Scientist: The target is the cellulose biosynthesis protein BcsD from Asaia: MISPDFSLFIHSLATELELQAGAEESDALLFSIGKRVAARLPLPHCHTTASFELECNAILALIGWGRIALEYDPQKNILHLYINDHPQVGALGKPVGTWFASFYAGALTAWFAQTGETVTLRHVTAASGNGLAFAVDARD

The starting design is an antibody Fv: VH: EVQLQQSGAELARPGASVKLSCKASGYTFTNHDMQWVKQRPGQGLEWIGAINPSNGETRYIQNFKGKATLTADKSSSTAYMQLSSLASEDSAVYYCARNKPLSLGGGLGYWGQGTSVTVSS VL: DIVMTQSPASLSMAIGEKVTIRCITSTDVGNALNWYQQKPGEPPKLLISEVKYRLPGVPSRFSSSGYGTDFVFTIENMLSEDVADYYCLQLHDDPFTFGGGTKLEIK

A model of the two together, with the target as the first chain:
């Protein structure tokens, strides 16, 4: 039995969404989708950054959506969040890997909120070029 | 700036109840659990429990179930702990505390000044 | 509940000496272990979160190490302002539990 391959459909959907709605509306939609996924796949109680990373990665592994790594810089008081092995749309990559950035921002913002923390995730340039990276700003 | 202002010292008789308060400012009260810690004179720290102010859900260490009751008032941004059936071992300083955000390493990083409770017989 | 065994219970050190405090947990807590300083009449102050995250404003002479069940807190070159009680706290499982504390004094 052959499972459907959704790659071409997702690539076409991403292309049409960007063409028809523009980047701002596409990002808002992806952010909302990320929040909805996090609501359906809630974290257990997490009291440390290590447990947050572990539990988020357990969920991401379940759905095949990469993995995160948290790195705290105590000198600058900045938590960095890196996402590796995230899905790519299409075998040769358009839209290229950063298309899902707003999805991850939505999901991670909602997962942080489940720990009682309201955060802002600022998308930053990843060192690898194919990874996603965020600076995590704690508010309150 | 995050601040936790606790109510003043309490003097109570055995068997009575007291209600301690912890007024929060400098953050959105409903976004963070409020935690409570006991310290008897000259002794160590003991975690009591926590409350989620957004929905009122509570967690307690087993030893404080039935002894402590945690509540929160969203409109005044104030958390409360009621201690019932007071005994001499309940004489202590009680702290409210809030986690630092996980994005800042987590842990109980914001503390009230403490409220002294003295149970005299 | 996770039992925290902190040692020594008290310690007298001269200025400039190295302070070492241990915390042993009854179960594996990974790196979910914090260190606190408490001076008389004050609430506890978080110094180090999750073993390796020294909080902003905490001097670099404070450090910690460990993983799982065996943890060490270190003050290099003790100063008079370091006189305080010190506690470890595990955040692995509810209920959170503190170590018994270490009273640090100047010799």
């Amino acid at each position: 039995m052959i499972s459907p391959d959704f790659s071409l459909f997702i690539h076409s959907l991403a292309t049409e969404l960007e063409l028809q709605a523009g980047a701002e509306e596409s990002d808002a939609l992806l952010f909302s989708i990320g929040k909805r996924v996090a609501a359906r796949l809630p974290l257990p109680h997490c009291h440390t950054t290590a447990s947050f990373e572990l539990e988020c990665n357990a969920i991401l592994a379940l759905i095949g959506w990469g993995r995160i790594a948290l790195e705290y810089d105590p000198q600058k008081n900045i938590l960095h969040l890196y996402i590796n092995d995230h899905p790519q749309v299409g075998a040769l990559g358009k839209p290229v890997g950063t298309w899902f950035a707003s999805f991850y921002a939505g999901a991670l913002t909602a997962w942080f909120a489940q720990t009682g923390e309201t955060v802002t995730l600022r998308h930053v340039t990843a060192a690898s070029g194919n990874g996603l990276a965020f600076a995590v700003d704690a508010r309150d | 700036e995050v601040q936790l202002q606790q109510s003043g010292a309490e003097l109570a008789r055995p068997g009575a109840s007291v209600k301690l308060s912890c007024k929060a400012s400098g953050y959105t009260f409903t976004n963070h659990d409020m935690q409570w810690v006991k310290q008897r004179p000259g002794q160590g720290l003991e975690w009591i429990g926590a409350i989620n102010p957004s929905n009122g859900e509570t967690r307690y260490i087993q030893n404080f179930k039935g002894k402590a009751t945690l509540t929160a008032d969203k409109s005044s941004s104030t958390a409360y702990m009621q201690l019932s059936s007071l005994a001499s071992e309940d004489s202590a300083v009680y702290y409210c505390a809030r986690n630092k955000p996980l994005s800042l390493g987590g842990g109980l990083g914001y503390w009230g000044q403490g409220t002294s409770v003295t149970v005299s017989s | 509940d996770i039992v925290m065994t902190q040692s020594p219970a008290s310690l007298s050190m001269a200025i400039g000496e190295k302070v070492t405090i241990r915390c042993i947990t009854s179960t594996d807590v990974g790196n979910a272990l914090n260190w606190y300083q408490q001076k008389p009449g004050e609430p506890p102050k978080l110094l180090i979160s999750e073993v390796k995250y020294r909080l902003p404003g905490v001097p670099s002479r404070f450090s910690s190490s460990g993983y799982g069940t065996d943890f060490v807190f270190t003050i290099e070159n003790m100063l008079s302002e370091d006189v305080a009680d010190y506690y470890c706290l595990q955040l692995h499982d509810d209920p959170f539990t503190f170590g018994g504390g270490t009273k640090l004094e100047i010799k």

How does it sit on the target?

Colleague: Every structure and binding effect here is computed, not measured. Numbering is sequential along each chain.

In CDR-H3, heavy-chain Leu102 nestles against target Thr48, Phe52 and Thr115, while heavy-chain Pro101 and Ser103 meet target Glu117. Light-chain Glu50 hydrogen-bonds to target Thr48 and Thr49, and light-chain Tyr53, Leu91 and Phe96 rest on target Tyr72, Thr48 and His47, respectively.

Scientist: Good or bad for binding in the first round: heavy-chain Ser103→Asp and Leu104→Val?

Colleague: Bad, by prediction. The serine hydrogen-bonds to target Glu117 through backbone and side chain, and the leucine grazes target Tyr72, Asn77 and Ala138. The variant has no reliable pose, so repulsion between aspartate and that glutamate is only a possibility.

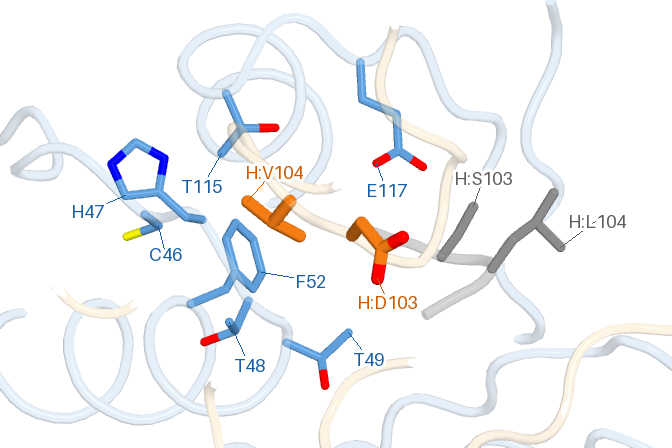
Heavy-chain Ser103→Asp and Leu104→Val are overlaid on the earlier pose near target Thr49 and Glu117, with old side chains gray, new ones orange and target residues blue. Only one of the repeated predictions is pictured each time, with dashes for its possible hydrogen bonds; some don't hold up in repeat predictions, and the text doesn't count them.

Scientist: Do heavy-chain Ser103→Ile and light-chain Pro56→Asp tighten or loosen the modelled complex?

Colleague: They loosen it. Isoleucine lacks the hydroxyl that bonds to target Glu117, while the proline only brushes target Tyr72, Pro74 and Asn77. The new contacts are uncertain, and either mutation could be responsible.

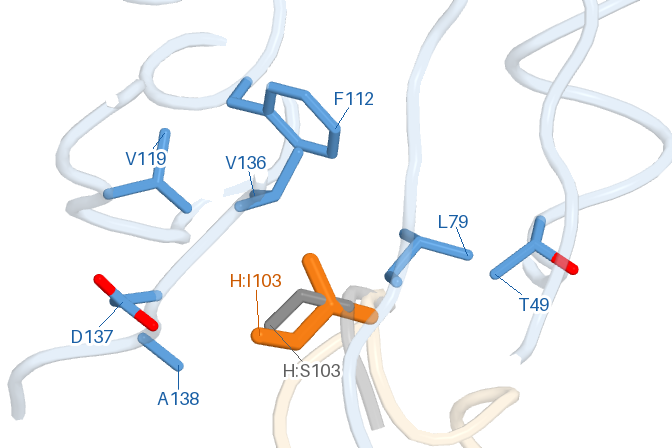
Heavy-chain Ser103→Ile is shown with target Leu79, Phe112 and Val119.

Scientist: What do heavy-chain Arg59→Thr and Leu102→Tyr do to complex formation?

Colleague: It is predicted to be disfavoured. The arginine hardly reaches target His47, but the leucine fits among target Thr48, Phe52 and Thr115. Tyrosine may be too bulky there, though no dependable pose confirms that.

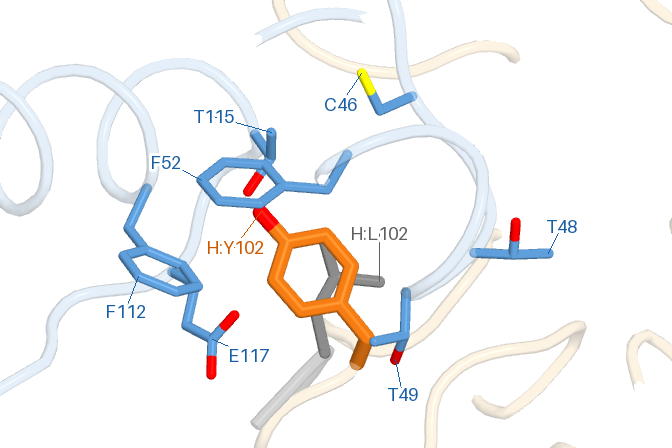
Heavy-chain Leu102→Tyr is shown with target Thr48, Phe52 and Thr115.

Scientist: Are heavy-chain Leu102→Val and Ser103→Met tolerated without loss of affinity?

Colleague: No, predicted affinity is lost. Valine shortens the side chain facing target Phe52, and methionine removes the hydroxyl facing target Glu117. Either might matter, but the variant cannot be placed with confidence.

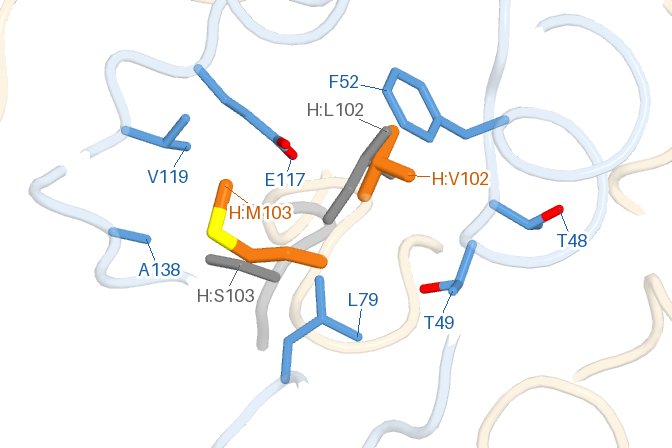
Heavy-chain Leu102→Val and Ser103→Met appear with target Phe52, Leu79 and Glu117.

Scientist: Tighter or looser binding after heavy-chain Gly105→Ala and light-chain Arg54→Ser?

Colleague: Looser, as computed. The glycine has no stable target contact, and the arginine just skims target Pro74 and Gln75. With the variant's pose unresolved, the contacts don't explain this result.

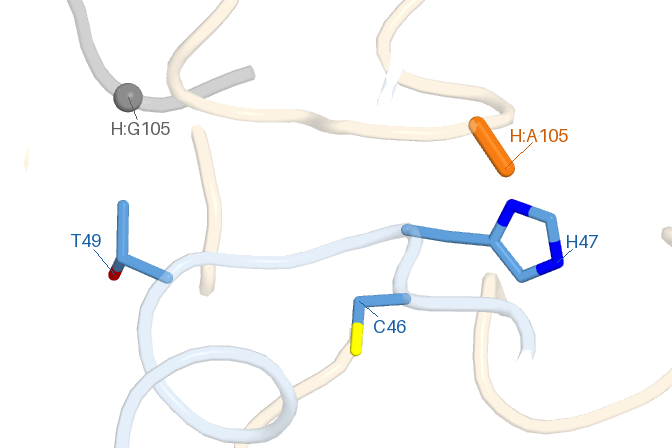
Heavy-chain Gly105→Ala is overlaid on the earlier pose near target Cys46, His47 and Thr49.

Scientist: After heavy-chain His32→Tyr and Leu102→Tyr, does the binder attach better than before?

Colleague: No, it is predicted to attach less well. The histidine hydrogen-bonds to the backbone of target Gly116, and the leucine lies against target Phe52. Larger rings could disturb both sites, but where they settle is unclear.

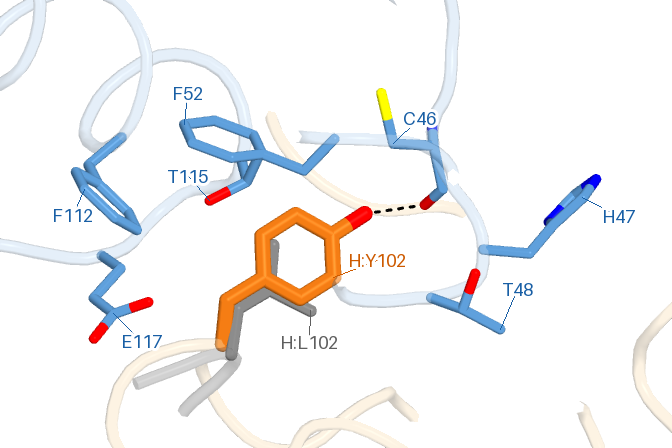
Heavy-chain Leu102→Tyr appears with target Phe52, Phe112 and Thr115.

Scientist: Good or bad for binding: heavy-chain His32→Tyr with light-chain Phe96→Tyr?

Colleague: Bad, in the model. The bond to target Gly116 is again at stake, and the ring resting on target His47 gains a hydroxyl it may have no room for. No trustworthy pose separates these ideas. The starting Fv remains the best design so far.

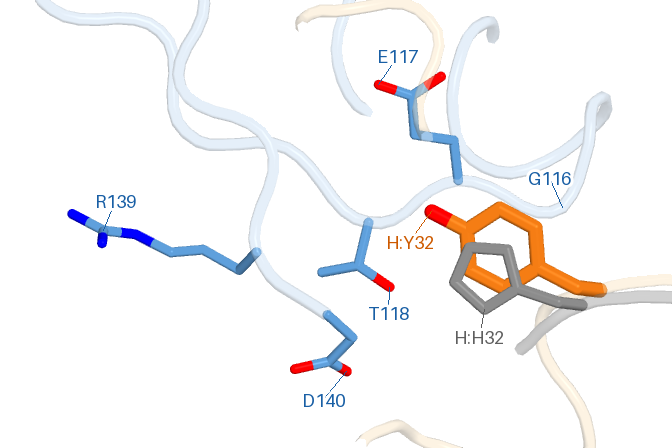
Heavy-chain His32→Tyr is overlaid on the earlier pose near target Gly116, Glu117 and Thr118.

Scientist: Do heavy-chain Asn31→Gln and Leu102→Pro tighten or loosen the modelled complex?

Colleague: They tighten it, and both carry forward. The asparagine's hydrogen bond to target Thr118 gives way to a faint glutamine contact with target Gly116. Proline keeps the packing on target Thr48 and Thr115 but not Phe52, and this position's backbone hydrogen bond moves from target Glu117 to Thr49.

Heavy-chain Ser103 now presses on target Phe112, and heavy-chain Leu104 on target Tyr72 and Asp140. Proline restricts the backbone, so it may shape the loop as tyrosine and valine cannot, though this round doesn't isolate it.

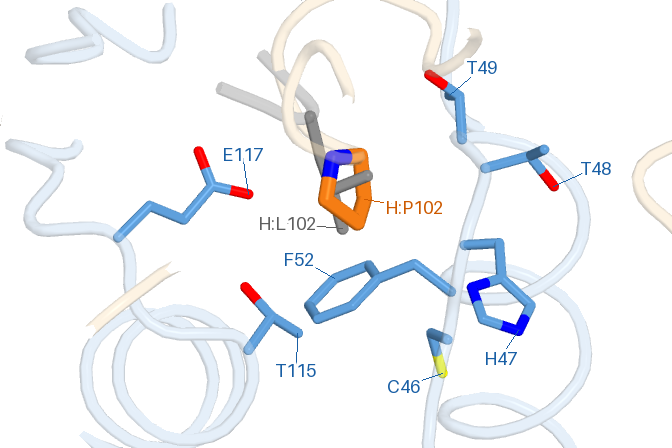
Heavy-chain Leu102→Pro is shown with target Thr48, Thr49 and Thr115.

Scientist: On that background, what do light-chain Asn31→Arg and Tyr53→Trp do to complex formation?

Colleague: It is predicted to be strongly favoured. The asparagine scarcely meets target Ala50. The longer, positive arginine lies against that residue, hydrogen-bonds to the backbone and side chain of target Thr49, and forms a salt bridge with target Glu53. Where tyrosine covers target Tyr72 and Pro74, the broader tryptophan spans target Thr49, Tyr72, Leu79 and Ala138, a largely hydrophobic patch. Both plausibly help.

The pose also shifts. Heavy-chain Gln31 and Asp33 gain hydrogen bonds to target His45, and heavy-chain Asn99 meets target His47. Heavy-chain Arg98 loses a salt bridge to target Asp140, and heavy-chain Pro102 and Ser103 lose backbone bonds to target Thr49 and Glu117. This becomes the best design so far.

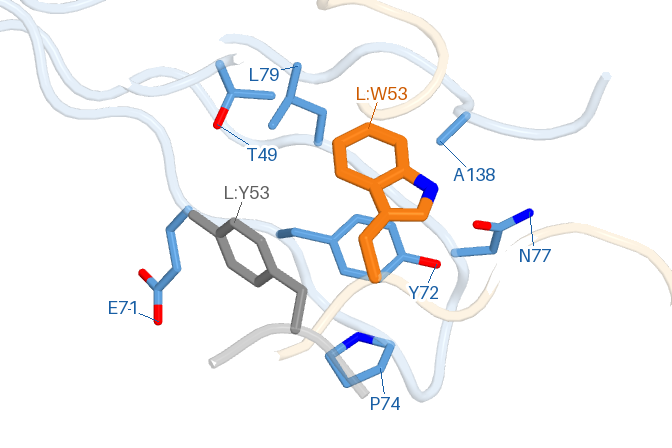
Light-chain Tyr53→Trp is shown with target Thr49, Tyr72, Leu79 and Ala138.

Scientist: Are heavy-chain Ser103→Leu and Gly105→Phe tolerated without loss of affinity?

Colleague: No, predicted affinity falls sharply. The serine sits against target Phe112, and the glycine grazes target Thr49. Bulkier side chains may crowd the loop, though the variant gives no reliable pose to check.

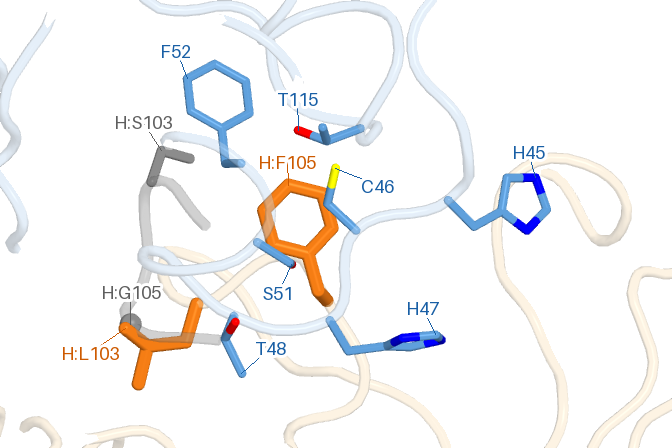
Heavy-chain Ser103→Leu and Gly105→Phe are overlaid on the earlier pose near target His47, Thr48 and Phe52.

Scientist: Tighter or looser after heavy-chain Ser103→Leu and light-chain Trp53→Tyr?

Colleague: Much looser, by prediction. Returning to tyrosine may give up packing on target Leu79 and Ala138, while leucine adds bulk beside target Phe112. The new arrangement is uncertain, so neither takes the blame alone.

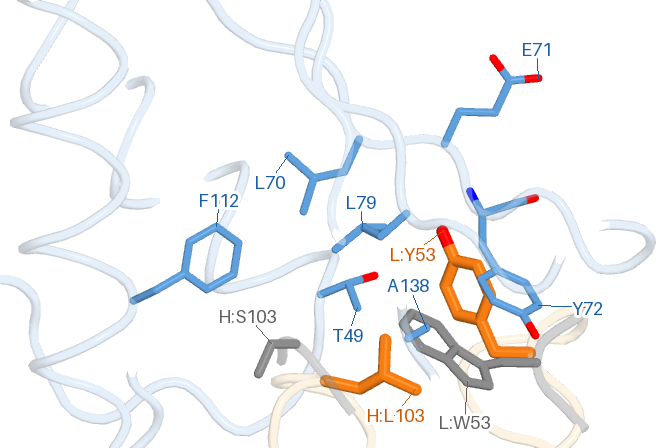
Heavy-chain Ser103→Leu and light-chain Trp53→Tyr are overlaid on the earlier pose near target Tyr72, Leu79 and Phe112.

Scientist: Does the binder attach better after heavy-chain Leu104→Met and light-chain Phe96→Leu?

Colleague: No, it is expected to attach far less well. Methionine preserves the contact with target Asp140, but the light-chain leucine loses phenylalanine's hold on target His47. Heavy-chain Asn99 leaves that histidine too, and heavy-chain Gln31 loses its bond to target His45. Uncovering this target loop may outweigh the backbone bonds regained in CDR-H3.

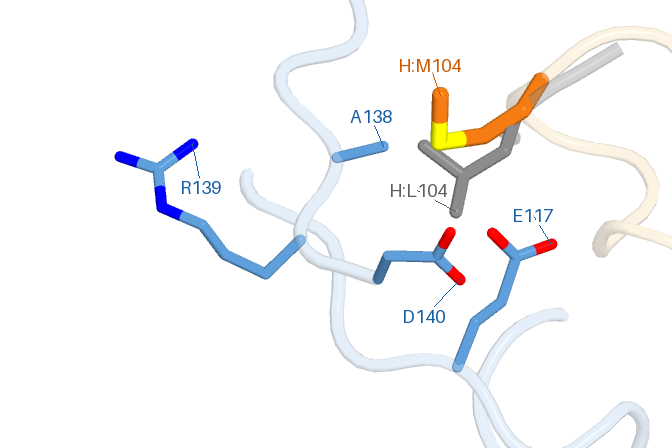
Heavy-chain Leu104→Met is shown with target Ala138, Arg139 and Asp140.

Scientist: Good or bad for binding: heavy-chain Gly105→Asn and light-chain Phe96→Gln?

Colleague: Very bad, as computed. Glutamine removes the aromatic ring from target His47, and asparagine adds a side chain near target Thr49. The loop may need glycine's small size or flexibility, but without a credible pose that is conjecture.

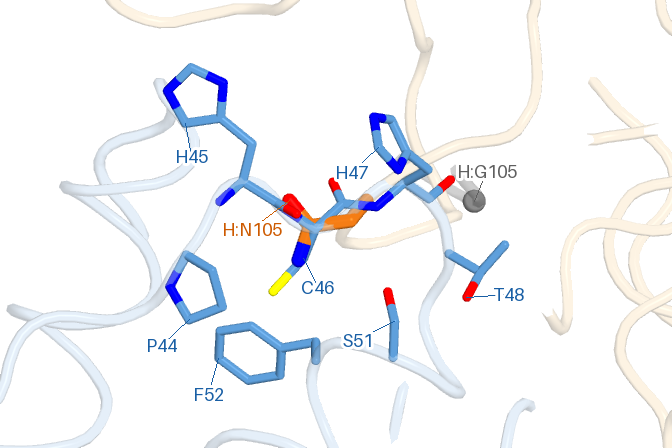
Heavy-chain Gly105→Asn is overlaid on the earlier pose near target Cys46, His47 and Thr48.

Scientist: Do heavy-chain Arg59→Glu and Leu104→Tyr tighten or loosen the modelled complex?

Colleague: They loosen it greatly. Glutamate loses arginine's marginal contact with target His47, and tyrosine leans on target Ala138 instead of Asp140. Light-chain Arg31 also loses its hydrogen bonds to target Thr49, suggesting that the disturbance spreads across the interface.

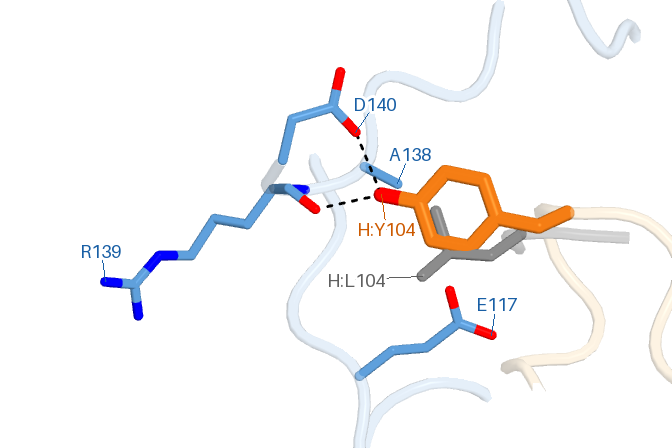
Heavy-chain Leu104→Tyr is shown with target Glu117, Ala138 and Asp140.

Scientist: What do heavy-chain Asn52→Ala and light-chain Leu91→Gln do to complex formation?

Colleague: It is predicted to be strongly disfavoured. Alanine drops a slight contact with target His45. Leucine's packing on target Thr48 gives way to a polar glutamine that merely brushes target His47 and Thr48. Heavy-chain Asn99 and Gly107 also lose their packing and backbone bond, respectively, with target His47. Heavy-chain Ser103 regains hydrogen bonds to target Glu117, apparently without compensating.

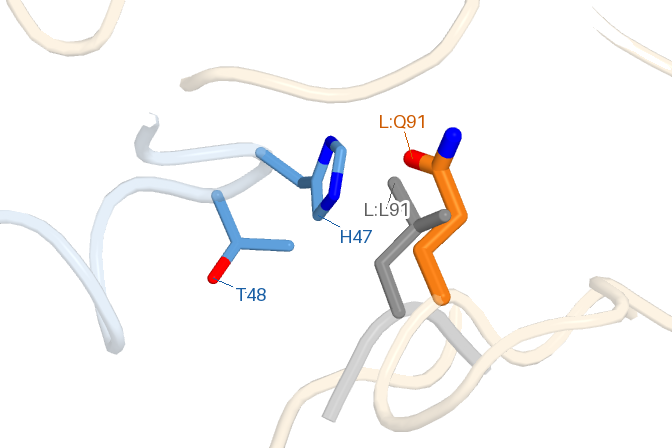
Light-chain Leu91→Gln is shown with target His47 and Thr48.

Scientist: Which design is best overall?

Colleague: The one carrying heavy-chain Asn31→Gln and Leu102→Pro with light-chain Asn31→Arg and Tyr53→Trp. Its predicted binding is far better than the starting design's, and its modelled interface is moderately confident.

Its sequence is: VH: EVQLQQSGAELARPGASVKLSCKASGYTFTQHDMQWVKQRPGQGLEWIGAINPSNGETRYIQNFKGKATLTADKSSSTAYMQLSSLASEDSAVYYCARNKPPSLGGGLGYWGQGTSVTVSS VL: DIVMTQSPASLSMAIGEKVTIRCITSTDVGRALNWYQQKPGEPPKLLISEVKWRLPGVPSRFSSSGYGTDFVFTIENMLSEDVADYYCLQLHDDPFTFGGGTKLEIK

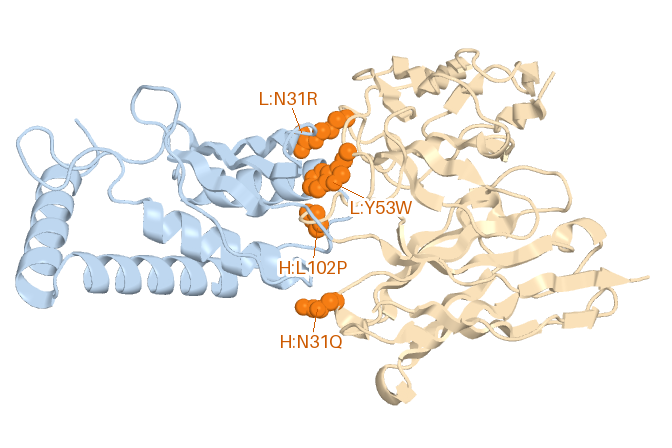
The whole final complex shows the target in pale blue, the binder in pale orange and side chains that differ from the start as orange spheres.

Scientist: So what does this target want from a binder?

Colleague: The predictions favour a close grip on the target stretch from His45 to Glu53. On the light-chain side, that means a long, positive Arg31 reaching target Thr49 and Glu53, a hydrogen-bonding Glu50 beside target Thr49, and a broad aromatic Trp53 over target Tyr72 and Leu79. Nonpolar light-chain Leu91 and Phe96 cover target Thr48 and His47.

On the heavy-chain side, they favour polar Asp33 by target His45 and His47, compact Pro102 against target Thr48, Phe52 and Thr115, small Ser103 and Gly105, and Leu104 beside target Asp140.

They argue against enlarging heavy-chain positions 102 to 105, replacing light-chain Leu91 or Phe96, or trading contacts at target His47 for hydrogen bonds to target Glu117. Because every round pairs mutations, each single-position preference remains an inference.